Student: The target is a MarR family winged helix-turn-helix transcriptional regulator from Bacteroidota.

Target sequence: MENCASKYSGCLYYSANALARNMTRLADKAFIGLGMSSSYAFLLMTANEKPGIQPKEICQYLQLSPSTVTRLIEKMEYKGLLKRKKVGRKTEVYPTKNGLAIQSDIIKAWNDLNDRYTSILGMNFSTQLTTRIHDANLKFE

Starting nanobody sequence: EVQLVESGGGVVQPGGSLRLSCVASRIGFKYITMAWYRQTPGNQRDWLATIKPDGSTNYADSVKGRFTVSRDNAKNTVYLQMNSLRPEDTALYYCRDMLWGYWGQGTLVTVSS

Co-folded model of the target and the binder:
């Protein structure tokens, strides 16, 4: 019997939300020096890897709502990191030269995040946990 | 659109050596931590080695002293030098991009006489 364990450690809901809070804290620390949140970093990385990507593809890749993606693109456009281009009835998203220049810094922030949680959890445990969480999430779809 | 392609697997005798390669098609490879894993039938993938952008490495106890991970950033390639191979090293070997957790298709290593 765990003497100091949380009363709710056997509850999936409590445990999942506690993990999410821990992961968010690590991500906030890893990305603070970049000057943008992970959501913006993911969007910019995606556009850098696939110039001309459409907002609907971004929604699918990042699992975000259309309104969220539009807001992120507008913010990145204002910052001079992305540019939208109308091609017929479609909108295409391109990185700017400044957007491309940030890619290495984004990757460094992601390495920092990875290092933070793998140092705590260990490599095998981190991999196994990620797989189990992904498999569980697929069941809720 | 990240693609990782492992190669260099094959059949070798116990005590033999192999060098595995993994070519990554991605921007910023030199900034990405890379790792090697292996998998036997019916088991989960086991971590073997990690190499960070600065060249620092870490190894699982089961392979320490026998396996060496290295990288060539100009070729977007990570290597696994495997020496003193044993029958229990028979497995499908995967490289992994630790940024997004992408996996290659794997390359088979068989150690048998």
């Amino acid at each position: 019997m765990e003497n100091c364990a949380s009363k709710y450690s056997g509850c999936l809901y409590y445990s999942a939300n506690a993990l999410a809070r821990n992961m968010t804290r690590l991500a906030d620390k890893a990305f603070i020096g970049l000057g943008m949140s992970s959501s913006y970093a993911f969007l910019l990385m995606t556009a850098n890897e696939k110039p001309g990507i459409q907002p609907k593809e971004i929604c699918q890749y990042l699992q975000l709502s259309p309104s969220t993606v539009t807001r992120l693109i507008e913010k990145m456009e204002y910052k001079g990191l992305l540019k939208r281009k109308k091609v017929g009835r479609k909108t295409e998203v391109y990185p700017t030269k400044n957007g491309l220049a940030i890619q290495s810094d984004i990757i460094k922030a992601w390495n920092d995040l990875n290092d933070r949680y793998t140092s705590i959890l260990g490599m095998n445990f981190s991999t196994q946990l990620t797989t189990r969480i992904h498999d569980a999430n697929l069941k809720f779809e | 659109e990240v693609q990782l392609v492992e190669s260099g697997g094959g059949v070798v005798q116990p005590g033999g050596s192999l060098r595995l390669s993994c070519v990554a098609s991605r921007i910023g490879f030199k900034y990405i931590t890379m790792a090697w894993y292996r998998q036997t039938p019916g088991n989960q993938r086991d971590w073997l080695a990690t190499i960070k952008p600065d060249g620092s490495t870490n190894y699982a106890d089961s392979v320490k002293g026998r396996f060496t991970v290295s990288r060539d950033n100009a070729k977007n390639t990570v290597y696994l030098q495997m020496n003193s191979l044993r029958p229990e090293d028979t497995a499908l070997y995967y490289c992994r991009d630790m940024l997004w957790g992408y996996w290659g298709q794997g390359t088979l290593v068989t150690v048998s006489s």

Tutor: Every structure here is a prediction, and every statement about binding is inferred from those structures, with nothing measured.

Student: Numbering each chain sequentially, what does R26S do in the nanobody's CDR1?

Tutor: Predicted affinity is about the same, so the starting design remains the incumbent. R26 forms a salt bridge with the target's E49, while serine makes no lasting contact. That charge pair appears dispensable here.

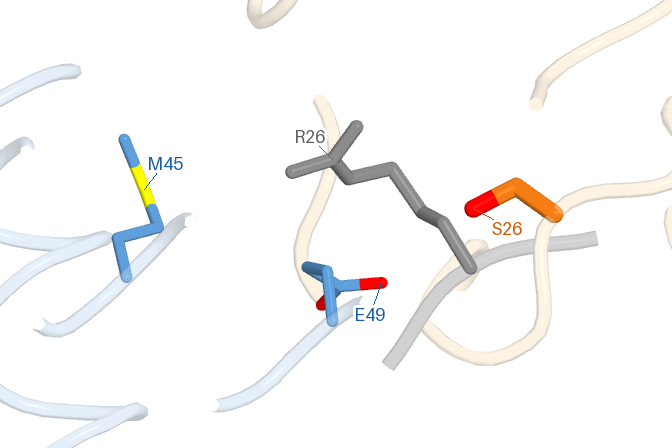
R26S beside target M45 and E49, with the old side chain gray, the new one orange and target residues blue. Dashes in these pictures mark polar contacts in a single prediction; only those that persist from model to model count as bonds in the text.

Student: What about T50S, in CDR2?

Tutor: It leaves predicted affinity essentially unchanged and is not kept. Threonine and serine both just graze the target's M123, so the lost methyl group probably contributes little.

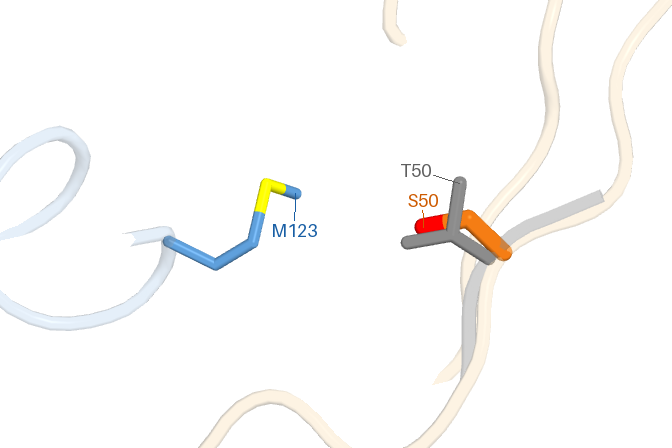
T50S near target M123.

Student: And T50M+M98L+L99Q, spanning CDR2 and CDR3?

Tutor: Again predicted affinity holds level, and the incumbent stays. M50 rests against the target's M123, and L98 preserves its position's contact there while adding a backbone hydrogen bond to target N114. Q99 still meets target W110 but gives up M45, and the binder's Y31 loses target I107. Gains and losses may cancel.

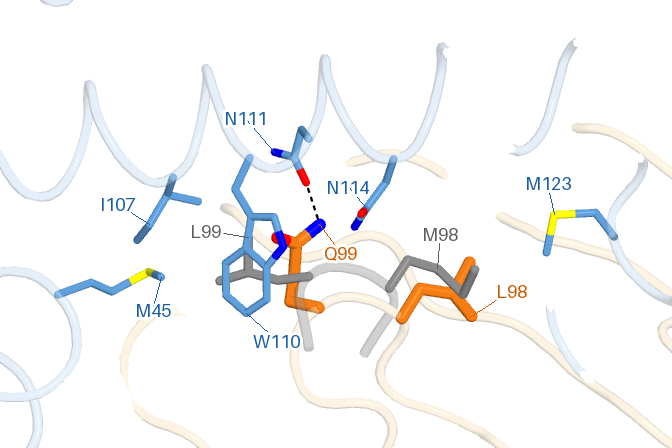
M98L and L99Q with target M45, I107, W110, N111, N114 and M123.

Student: How does R96S fare, in CDR3?

Tutor: Predicted affinity is higher, making this the incumbent. Arginine's hydrogen bond to target T127 disappears and serine offers no replacement, while the binder's L99 gains contact with target N111. The loop may settle differently, but the contacts don't clearly explain the gain.

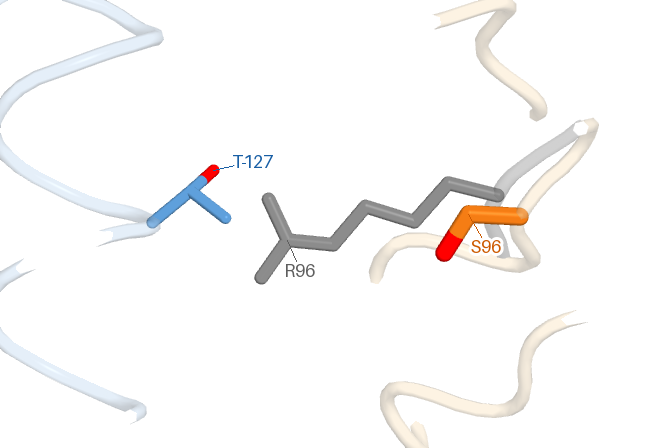
R96S beside target T127.

Student: What happens with Y31F, in CDR1?

Tutor: There is no real change in predicted affinity, so tyrosine stays. Either ring lies against S104 and I107 on a target helix, with the backbone hydrogen-bonded to target N111. The hydroxyl seems unnecessary.

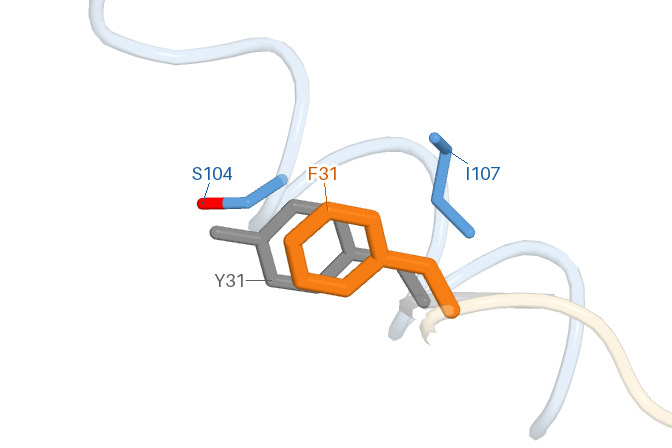
Y31F against target S104 and I107.

Student: And Y31V?

Tutor: This design also matches the incumbent in predicted affinity without replacing it. Valine no longer reaches target S104, but retains I107 and the backbone bond to N111. Apparently the position doesn't need a ring.

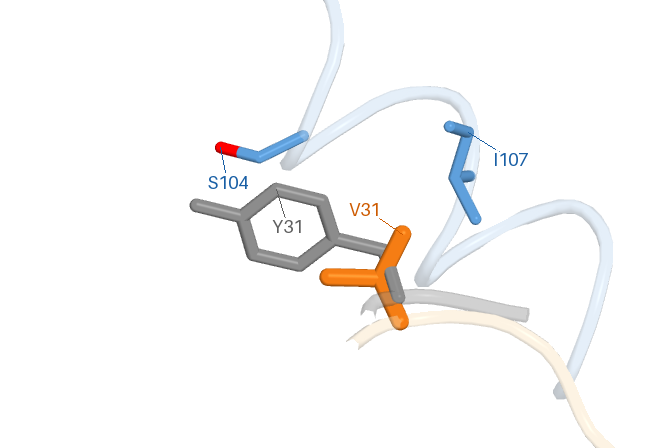
Y31V with target S104 and I107.

Student: What comes of R26Y+Y31R+L99S?

Tutor: Predicted affinity is lower, and the swaps are dropped. Y26 loses the salt bridge to target E49, whereas R31 preserves tyrosine's contacts. Leucine at 99 touches target W110, N111 and N114, but the small serine meets only W110. The binder's T33 also loses its hydrogen bond to N111. A weaker hold around N111 is a plausible cause, though no single swap can be blamed.

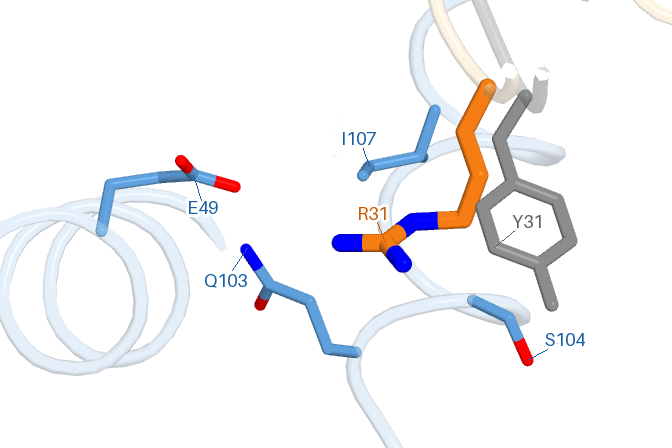
Y31R with target E49, Q103, S104 and I107.

Student: How about T33F, in CDR1?

Tutor: It gives lower predicted affinity, so threonine remains. Phenylalanine leans on target N111 and N114, but threonine's hydrogen bond to N111 is gone. A bulky ring may suit this polar stretch of helix poorly, even though it touches more of it.

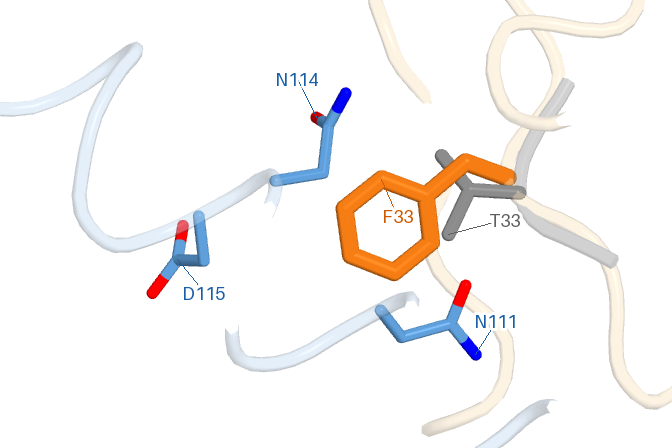
T33F near target N111, N114 and D115.

Student: Next door, what does I32V do?

Tutor: Predicted affinity stays level and the swap is set aside. Isoleucine only brushes target I107, and the shorter valine loses even that. There was probably little to lose.

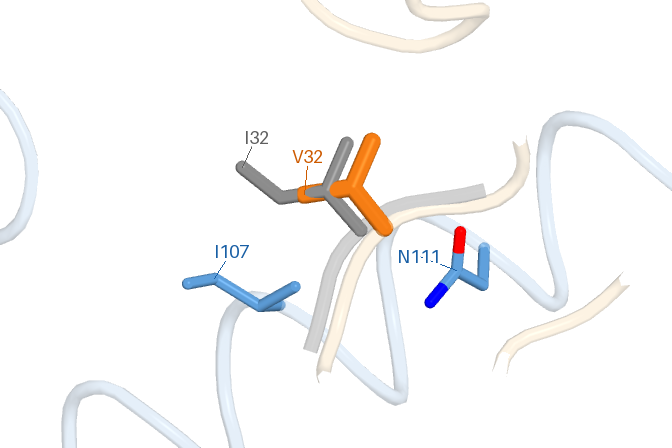
I32V near target I107 and N111.

Student: And L99P, in CDR3?

Tutor: This design has higher predicted affinity and becomes the incumbent, carrying R96S along. Proline keeps leucine's contacts with target W110 and N111 but gives up N114. Its ring restricts the backbone and offers a compact nonpolar surface to the tryptophan, so it may hold the loop in a suitable shape.

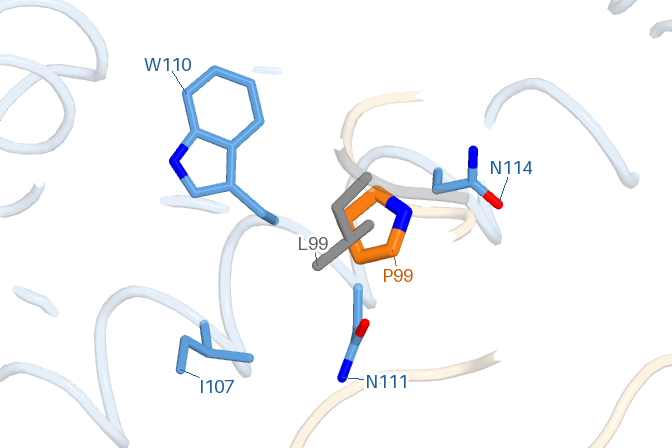
L99P with target I107, W110, N111 and N114.

Student: What about G28L+Y31L+D54S, across CDR1 and CDR2?

Tutor: The incumbent stands, as predicted affinity is about equal. Where glycine only skims target I107, L28 lies against Q103, S104 and I107, and the binder's I27 gains target N48 and Q103. L31 retains target S104 and the backbone bond to N111, but sheds I107 and K108. Position 54 stays off the interface either way. Contact seems to be redistributed without net benefit.

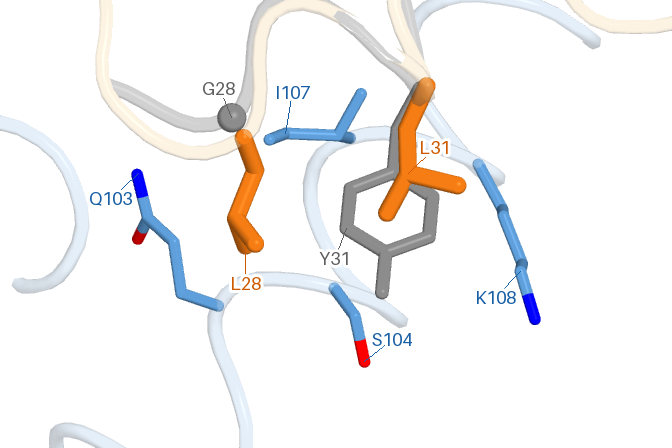
G28L and Y31L with target Q103, S104, I107 and K108.

Student: How does Y31D+T33I+S96R turn out?

Tutor: Predicted affinity is higher, and all these swaps enter the incumbent. D31 loses target K108 but adds a hydrogen bond to S104, a natural partner for a carboxylate, while keeping I107 and the backbone bond to N111. I33, branched near the backbone like threonine, preserves its own backbone bond to N111 and adds close contact there. R96 restores the hydrogen bond to target T127. The credit can't be divided, and since removing that arginine helped earlier, its return may not be a benefit.

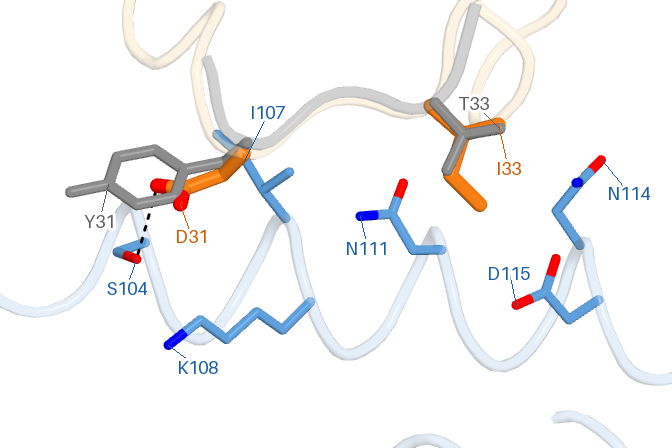
Y31D and T33I with target S104, I107, K108, N111, N114 and D115.

Student: And K30Q+P99Q+W100I, in CDR1 and CDR3?

Tutor: Predicted affinity is far lower, so none is kept. The binder's W100 nestles among target F42, M45, I107 and W110, a hydrophobic patch well suited to its broad ring, while isoleucine hardly reaches W110 alone. Q99 loses target N111, and Q30 loses a faint touch on S104. CDR1 loosens too: I27 leaves target E49, I32 leaves I107, and I33 loses its backbone bond to N111. Losing the tryptophan is the likeliest cause, but that swap isn't tested alone.

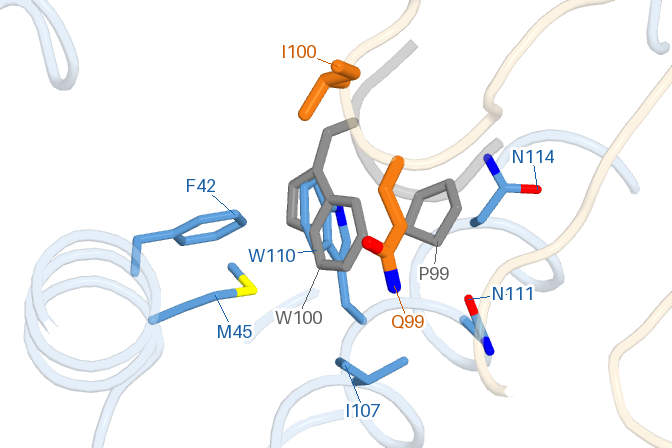
P99Q and W100I with target F42, M45, I107, W110, N111 and N114.

Student: What does I32S do?

Tutor: It makes little difference to predicted affinity, and isoleucine stays. I32 sits against target I107 in this incumbent, whereas serine only grazes I107 and N111. Meanwhile the binder's R26 picks up I107 and its M98 picks up target N114, which may compensate.

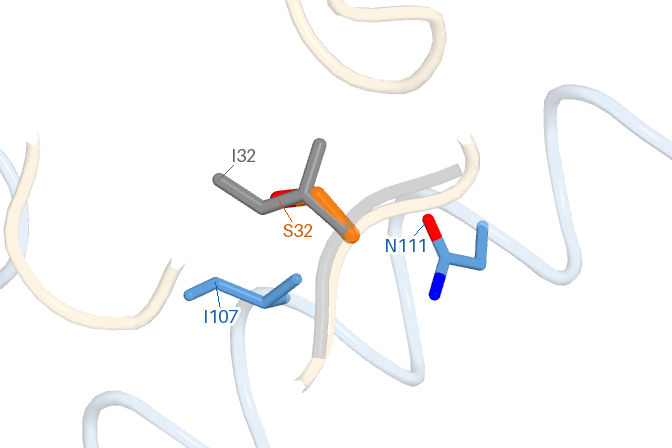
I32S beside target I107 and N111.

Student: And R26G?

Tutor: Lower predicted affinity leaves the incumbent in place. R26 now has only a marginal contact with target E49, and glycine has none. The binder's W100 gains E49, but I27, I32 and I33 lose their respective holds on target E49, I107 and N111. Since serine was tolerated in the starting design, glycine's flexibility may be unsettling CDR1.

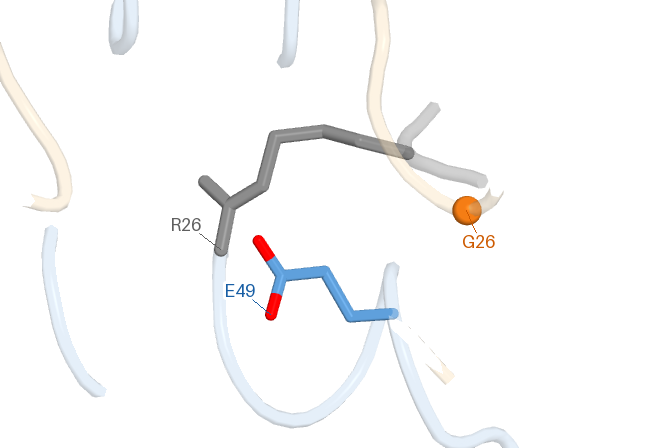
R26G near target E49.

Student: What about P99T?

Tutor: Predicted affinity comes out lower, so proline stays. Threonine still touches target W110 and forms a hydrogen bond to N111. However, the binder's I33 loses its backbone bond to N111, and W100 loses target I107 while gaining E49. This fits the idea that proline helps position its neighbors.

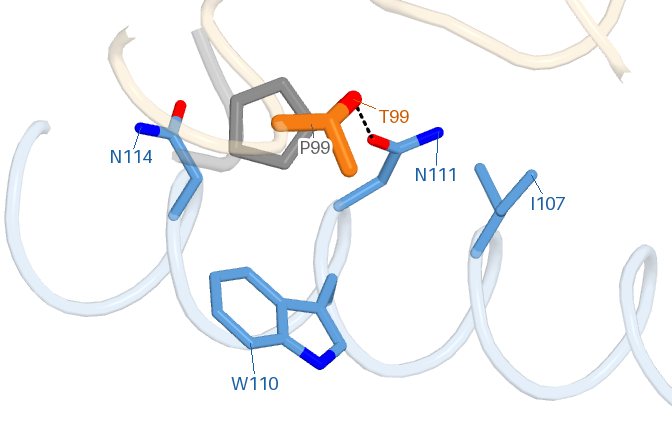
P99T with target I107, W110, N111 and N114.

Student: Which design is best overall?

Tutor: The one that emerges from Y31D+T33I+S96R. With arginine back at 96, it differs from the start by Y31D+T33I+L99P. Its predicted affinity is far higher than the starting design's, and its interface is modelled with confidence.

Final sequence: EVQLVESGGGVVQPGGSLRLSCVASRIGFKDIIMAWYRQTPGNQRDWLATIKPDGSTNYADSVKGRFTVSRDNAKNTVYLQMNSLRPEDTALYYCRDMPWGYWGQGTLVTVSS

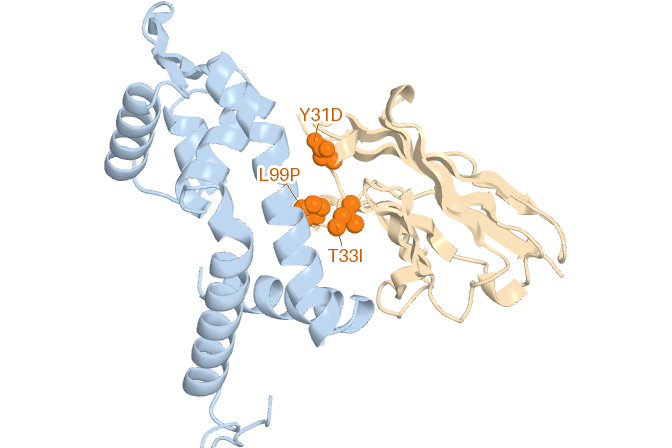
The final complex, with the target pale blue, the binder pale orange and side chains that differ from the start as orange spheres.

Student: So what does this target want from a binder?

Tutor: The predictions favor a large aromatic side chain at binder position 100, against target F42, M45, I107 and W110, with a rigid proline at 99 beside W110 and N111. They also favor backbone hydrogen bonds from binder positions 31 and 33 to target N111. Position 31 accepts varied side chains, with aspartate adding a bond to target S104, while 33 suits threonine or isoleucine. Positions 32 and 50 tolerate smaller residues, and the best choice at 96 remains unsettled.

Other contacts come from residues that are never swapped, so their preferences are untested. The framework's Y37 and W103 meet target T127, Q44 bonds to target Q128, and W47 engages target M123 and N124. In CDR2, K52 forms a salt bridge with target D115.

The predictions argue against phenylalanine at binder position 33, glycine at 26, threonine in place of P99 and, less certainly, a smaller residue at 100. An added contact is no guarantee of higher predicted affinity, especially when it costs CDR1 a hydrogen bond to target N111.